Designing a minibinder against ribonuclease VapC

How can a small protein cover exposed leucines and alanines while also satisfying the polar groups among them? This site on the bacterial ribonuclease VapC mixes nonpolar side chains with acids, amides and open backbone, and a polar group stripped of water generally needs a new partner.

The target sequence is: MIAVDTNVLVRYLTNDDVEQARKAMTVLAGPDVILLPHTVLLELEWVLRAAYDLPPETIHRSLLQVLGLANVQIEKADDVAKALSWYESGMDFADALHLALATGVDRLLTFDQRFVKAAKAQGLPVQHIPIPSD

The starting binder, of 74 residues, is: MLTKEEYIKKIRANFGDSNMAPYFIVKIQSAPDDELAETYKEVMELGHFILKYGGLEHPFTEADLQKALASVPN

Backbone model:
């Protein structure tokens, strides 16, 4: 079992460096099981959005493609799936992933009104600080 | 018309142990009843696309990749 960092996945997905992309594909198609940490998945979304200016629809498909690799394993795949569904609906991926992995909580508190609005549209328990009186 | 449970059974039959299967199941469970058949069709098309290119080179369409590469900051 091995792990890869975010840049290996970026080279595989973008092919913006042909030699490194070929090496990345050799590892990802290799015999080893690859553990994908949630932190790497989170960073991957940010890199594709911020550095490559990709639209959310393209990023969403890229995340699914990495998850769909035969050798890739991710903890709490059911919770990650919820995050990906909320992301597809327009929620920020970091917000979606944090909320999906916050299992067993009554609510998530934030200063981000955009997060509160997006979560409310999904019927999810996200509240602005200070907490509303009702 | 098929139920959500019948569609989920089909998804598990097609995608088994893939990390994509939980996501496809969430989409079916979240779909309005009047959109369920169309949602299932979209899931199957996406799943077949991903399996066809199955972690292979250029996971985007050629057009998507060229557009993305052309927009990369210097």
């Amino acid at each position: 079992m091995i792990a890869v960092d975010t840049n290996v996945l970026v080279r595989y997905l973008t092919n913006d460096d042909v030699e490194q992309a070929r090496k990345a594909m050799t590892v990802l198609a290799g015999p080893d099981v690859i553990l994908l940490p949630h932190t790497v998945l989170l960073e991957l979304e940010w890199v594709l959005r911020a550095a490559y200016d990709l639209p959310p629809e393209t990023i969403h498909r890229s995340l699914l493609q990495v998850l769909g690799l035969a050798n890739v394993q991710i903890e709490k795949a059911d919770d990650v799936a919820k995050a990906l569904s909320w992301y597809e609906s327009g929620m920020d991926f970091a917000d979606a992933l944090h909320l999906a992995l916050a299992t067993g909580v009554d609510r998530l508190l934030t200063f981000d009104q955009r997060f509160v609005k997006a979560a409310k549209a999904q019927g999810l328990p996200v509240q602005h600080i200070p907490i509303p009186s009702d | 018309m098929l139920t959500k449970e019948e569609y989920i059974k089909k998804i598990r039959a097609n995608f088994g142990d893939s990390n994509m299967a939980p996501y496809f199941i969430v989409k079916i469970q979240s779909a309005p009843d009047d959109e369920l058949a169309e949602t299932y069709k979209e899931v199957m098309e996406l799943g077949h696309f991903i399996l066809k290119y199955g972690g292979l080179e250029h996971p985007f369409t050629e057009a998507d990749l060229q557009k993305a590469l052309a927009s990369v900051p210097n």

All structures here are computed, and every effect on binding is an estimate that no experiment has tested. Each variant is made from the best design so far and compared with it. Mutations are always in the binder, and target residues are marked as such.

1. Do H58Q and L69S together sacrifice binding strength? Prediction: no, strength is roughly preserved. Loop residue H58 has no lasting contact with the target, and glutamine only grazes target Q65. Position 69, in helix 4, stays out of the interface as leucine or serine. The binder shifts on the target, and neither mutation is kept.

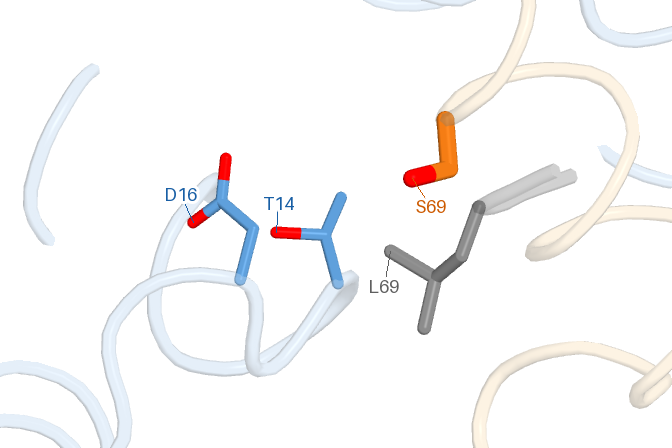
L69S is shown with target T14 and D16, with the old side chain gray, the new one orange and target residues blue. The close-ups each come from a single predicted structure, whose polar contacts are dashed; the discussion ignores those that don't recur across predictions.

2. What verdict would you give E57L? Prediction: neutral; binding is about flat. The loop glutamate brushes target M25, while leucine, in a shifted pose, brushes target Y12, L13 and N15. Such glancing contact probably buries too little of the leucine to matter, and E57 stays.

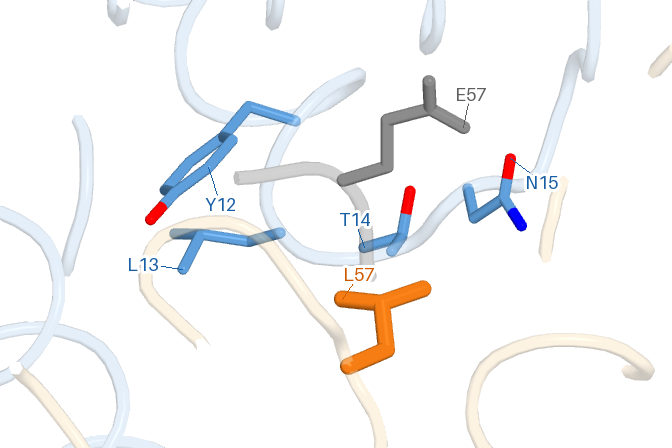
E57L is shown with target Y12, L13, T14 and N15, the old binder laid onto the new pose.

3. Would you expect Y23L to improve, impair or maintain binding? Prediction: it likely impairs binding. From helix 2, Y23 lies against target H60, L64, A81, L84 and S85 and hydrogen-bonds to target E88. With leucine, the binder cannot be placed reliably. Leucine presumably replaces neither the broad ring nor its polar tip, so Y23 stays.

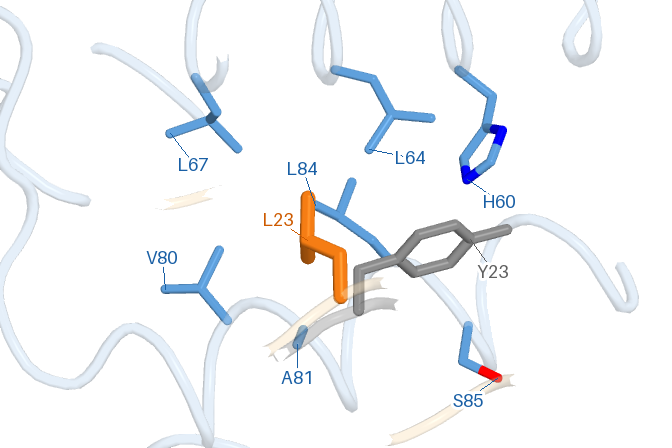
Y23L is shown among target residues including H60, L64, A81, L84 and S85.

4. Is complex formation favoured or disfavoured by P59V? Prediction: neither; formation is essentially unaffected. The loop proline skims target Y12, L13 and Q65, whereas valine rests against target Q65. The closer contact brings no evident benefit, and the mutation is set aside.

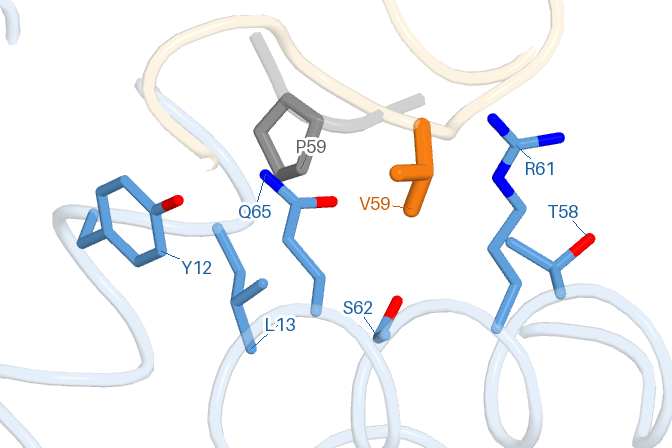
P59V is shown with target residues including Y12, L13 and Q65.

5. Is the pair N19I and L65F harmful or helpful? Prediction: harmful, apparently. N19, in helix 2, touches target L67 and hydrogen-bonds to the backbone of target L67 and V72, while L65, in helix 4, has no stable target contact. The variant has no dependable bound arrangement and is dropped. Losing the asparagine amide is the likelier cause, but the two mutations are not separated.

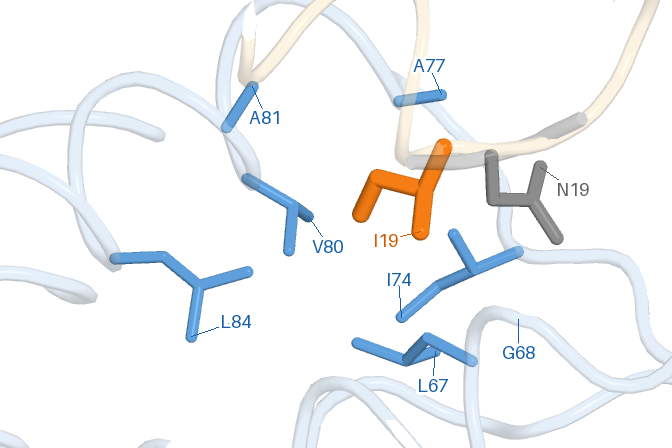
N19I is shown with target residues including L67, G68 and I74.

6. Does G54N sacrifice binding strength? Prediction: no, strength improves. The glycine in helix 3 scarcely reaches target Q65 and L69. As the pose shifts, asparagine hydrogen-bonds to target Y12 and the backbone of target Q65, and nestles against target L69. A short amide seems well suited to polar partners beside a nonpolar surface. This becomes the best design so far.

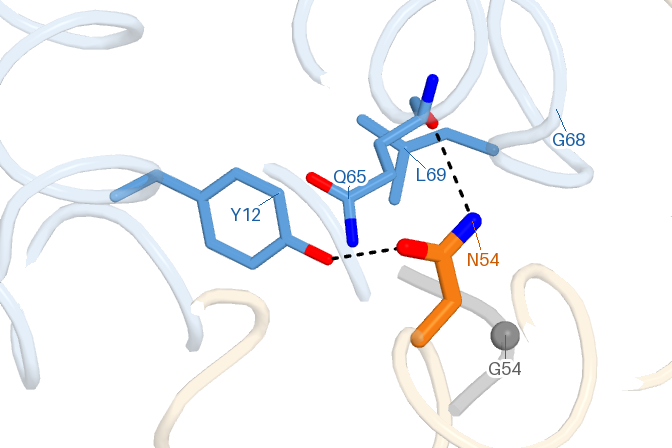
G54N is shown with target Y12, Q65, G68 and L69.

7. What is your verdict on F49D? Prediction: neutral; binding hardly moves. F49, in helix 3, leans on target R61, but aspartate only grazes that arginine, forming no salt bridge despite its opposite charge. The binder repositions and its I50 meets target R61, perhaps compensating for the lost ring. F49 stays.

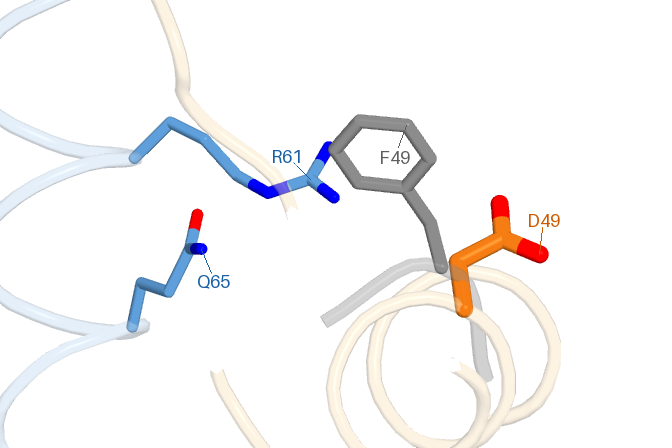
F49D is shown with target R61 and Q65.

8. Do M20L and P22S together improve, impair or maintain binding? Prediction: they likely improve it. Both sit in helix 2. M20 contacts target G68, and leucine adds target L67. P22 rests on target A77 and D78, and serine keeps the alanine contact while hydrogen-bonding to the aspartate. Binder V26 also gains target K82, though N19 loses its bond to the backbone of target L67. Better nonpolar fit, the new hydroxyl or both could be responsible, and both mutations are carried forward.

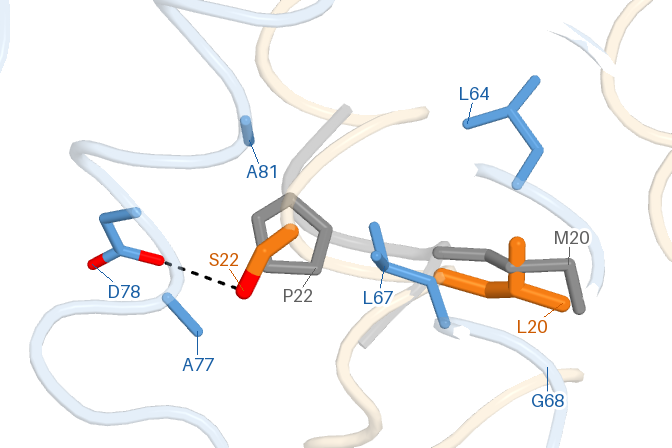
M20L and P22S are shown with target residues including L67, G68, A77 and D78.

9. Is complex formation favoured or disfavoured by Y53E? Prediction: favoured. The tyrosine in helix 3 presses against target Q65, which glutamate only brushes, and binder L51 now meets target G68. Removing the bulky ring may let the helix settle more comfortably. E53 joins the best design so far.

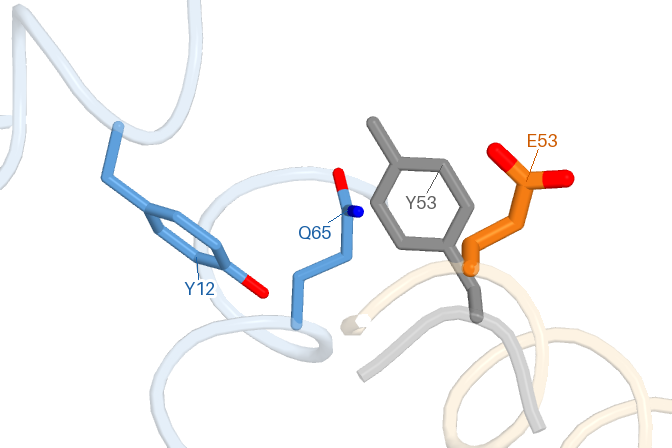
Y53E is shown with target Y12 and Q65.

10. Is G55M harmful or helpful? Prediction: harmful, apparently. The loop glycine lightly touches target M25. Methionine finds no lasting partner, and binder L51 loses target G68. Glycine permits backbone angles that other residues resist, which this loop may need. G55 stays.

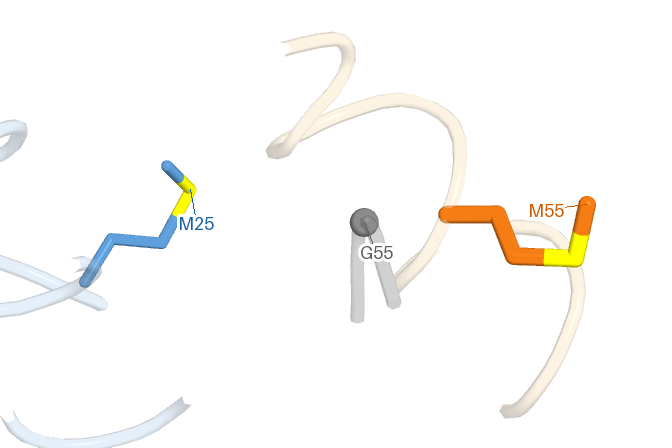
G55M is shown with target M25.

11. Does P59L sacrifice binding strength? Prediction: no, strength improves greatly. In the present design, neither proline nor leucine at this loop position holds a target contact, so direct interaction cannot explain the gain. Elsewhere, binder L56 settles onto target L69 and A70 and binder S22 fits against target D78, while L51 loses target G68. Leucine may reshape the loop, although valine brings no gain in the earlier background of variant 4. L59 is carried forward.

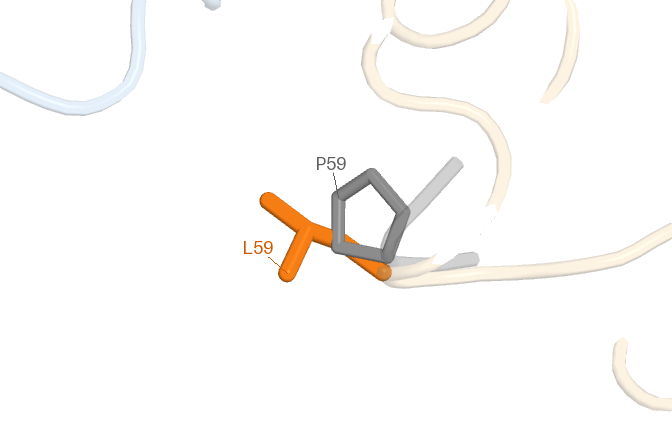
P59L is shown, with no target residue near enough to draw.

12. What verdict does D33E deserve? Prediction: neutral; binding stays about level. The mutation lengthens a loop side chain while keeping its charge, and neither acid engages the target. D33 stays.

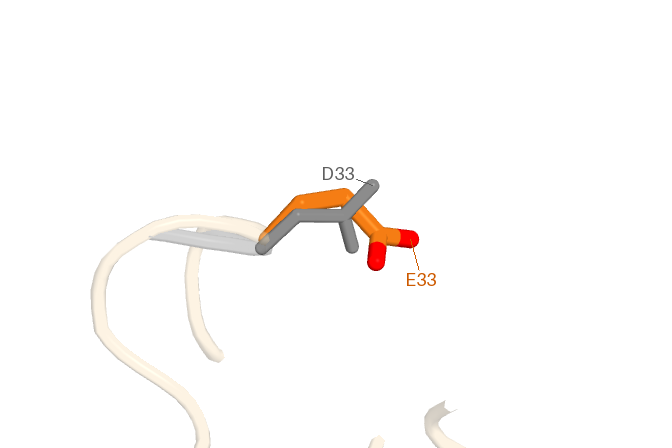
D33E is shown, with no target residue within drawing range.

13. Should M44L improve, impair or maintain binding? Prediction: it likely maintains binding. Neither nonpolar side chain at this helix 3 position makes sustained contact with the target. Binder S22 loses its packing against target D78 at no apparent cost. The mutation is not kept.

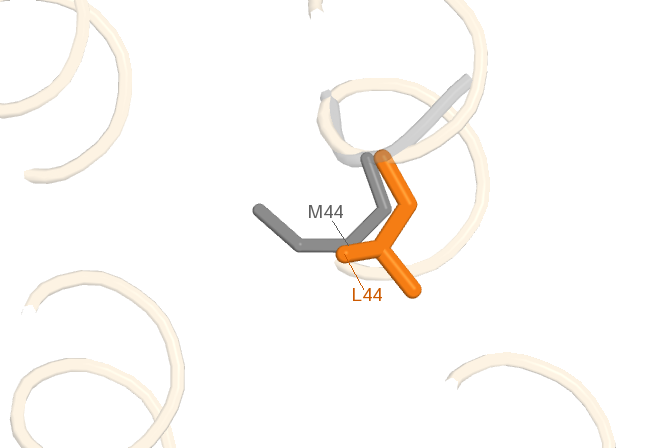
M44L is shown, with no target residue close enough to appear.

14. Do S22R and K67E together favour or disfavour complex formation? Prediction: neither; formation is largely unaffected. Like serine, arginine lies against target A77 and D78, but it forms a salt bridge with the aspartate in place of the hydrogen bond. Position 67, in helix 4, remains outside the interface. The cost of desolvating the charges may offset their attraction, though this pair cannot isolate that effect. Neither mutation is kept.

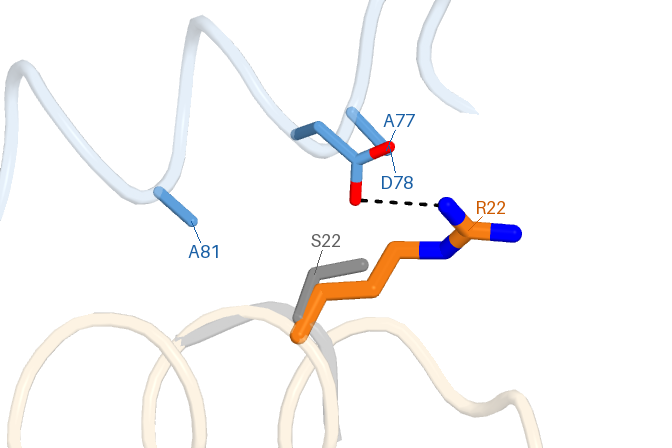
S22R is shown with target A77, D78 and A81.

15. Is L20F harmful or helpful? Prediction: harmful, it seems. Both side chains contact target L67 and G68, and binder I50 even gains target Q65, so the contacts do not explain the loss. A rigid ring may fit this surface less well than an aliphatic chain. L20 stays.

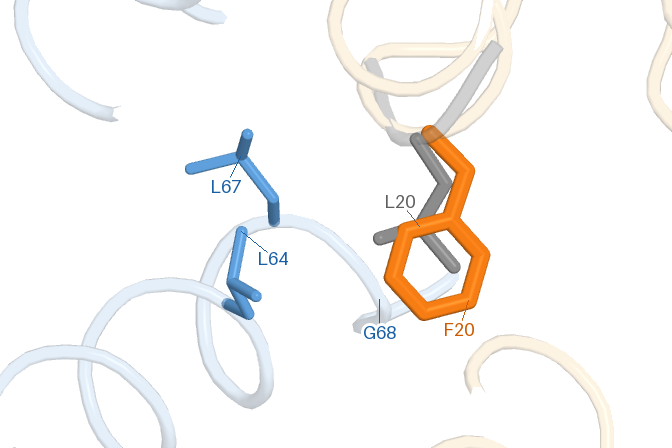
L20F is shown with target L64, L67 and G68.

16. Does E53Q sacrifice binding strength? Prediction: no, strength is about the same. Glutamate skims target Y12 and Q65, while glutamine sits more closely against the latter. This suggests that the gain from Y53E owes more to losing the ring than to adding a charge. E53 stays.

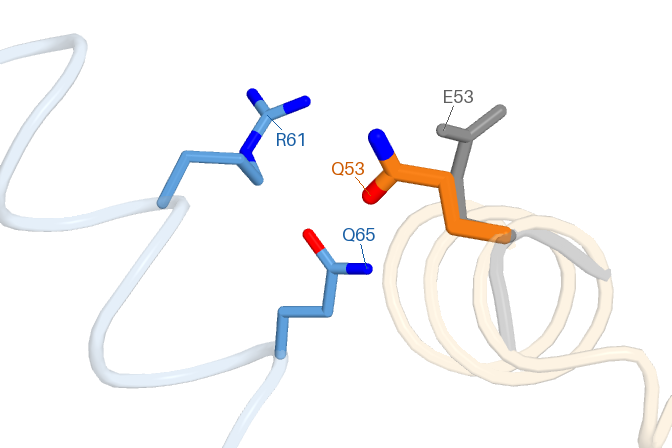
E53Q is shown with target R61 and Q65.

17. What verdict would you give N54Y? Prediction: unfavourable; binding drops sharply. N54 now hydrogen-bonds to target Y12 and Q65 and to the backbone of target Q65 and G68, while touching target L69. Tyrosine exchanges these for packing against target Y12 and Q65 and a hydrogen bond to the backbone of target L13. Binder I50 and L51 gain target Q65 and G68 respectively, but L56 loses target A70. The added packing apparently cannot replace the compact amide's network, and N54 stays.

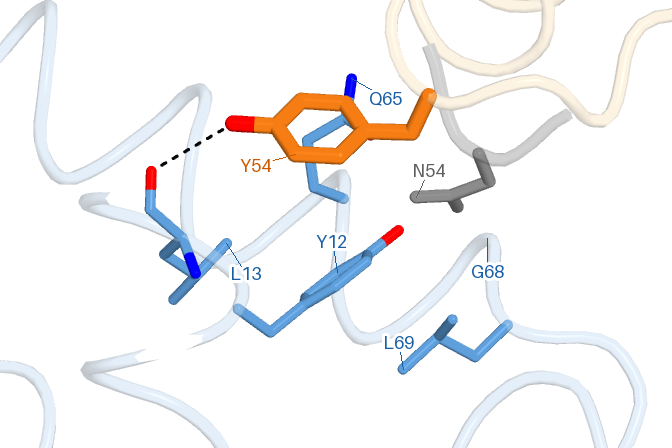
N54Y is shown with target Y12, L13, Q65, G68 and L69.

The best design overall is variant 11, which carries M20L, P22S, Y53E, G54N and P59L. It is predicted to bind far better than the start, and its interface is modelled with confidence.

Its sequence is: MLTKEEYIKKIRANFGDSNLASYFIVKIQSAPDDELAETYKEVMELGHFILKENGLEHLFTEADLQKALASVPN

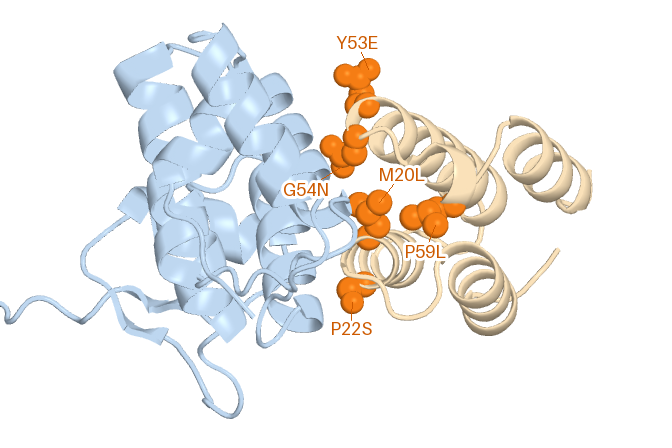
The final complex is shown with the target pale blue, the binder pale orange and the side chains that differ from the start as orange spheres.

What, then, does this target want from a binder? In helix 2, the predictions favour tyrosine at 23, with its ring over target L64, A81 and L84 and hydrogen bonds to target H60 and E88. Around it, N19 bonds to the backbone of target V72, aliphatic L20 covers target L67 and G68, and a hydrogen-bond donor at 22 meets target D78. Binder V26 and I50 add nonpolar contact and K27 pairs with target E88, though no variant tests these positions.

In helix 3 and the following loop, the predictions favour a short amide at 54 for target Y12, Q65 and G68, glutamate or glutamine at 53, and glycine at 55. They also favour leucine at 59, which may help L56 reach target L69 and A70. They argue against aromatic rings at 20, 53 and especially 54, against methionine at 55, and against trading the hydrogen-bonding side chain at 23, and probably at 19, for a purely aliphatic one.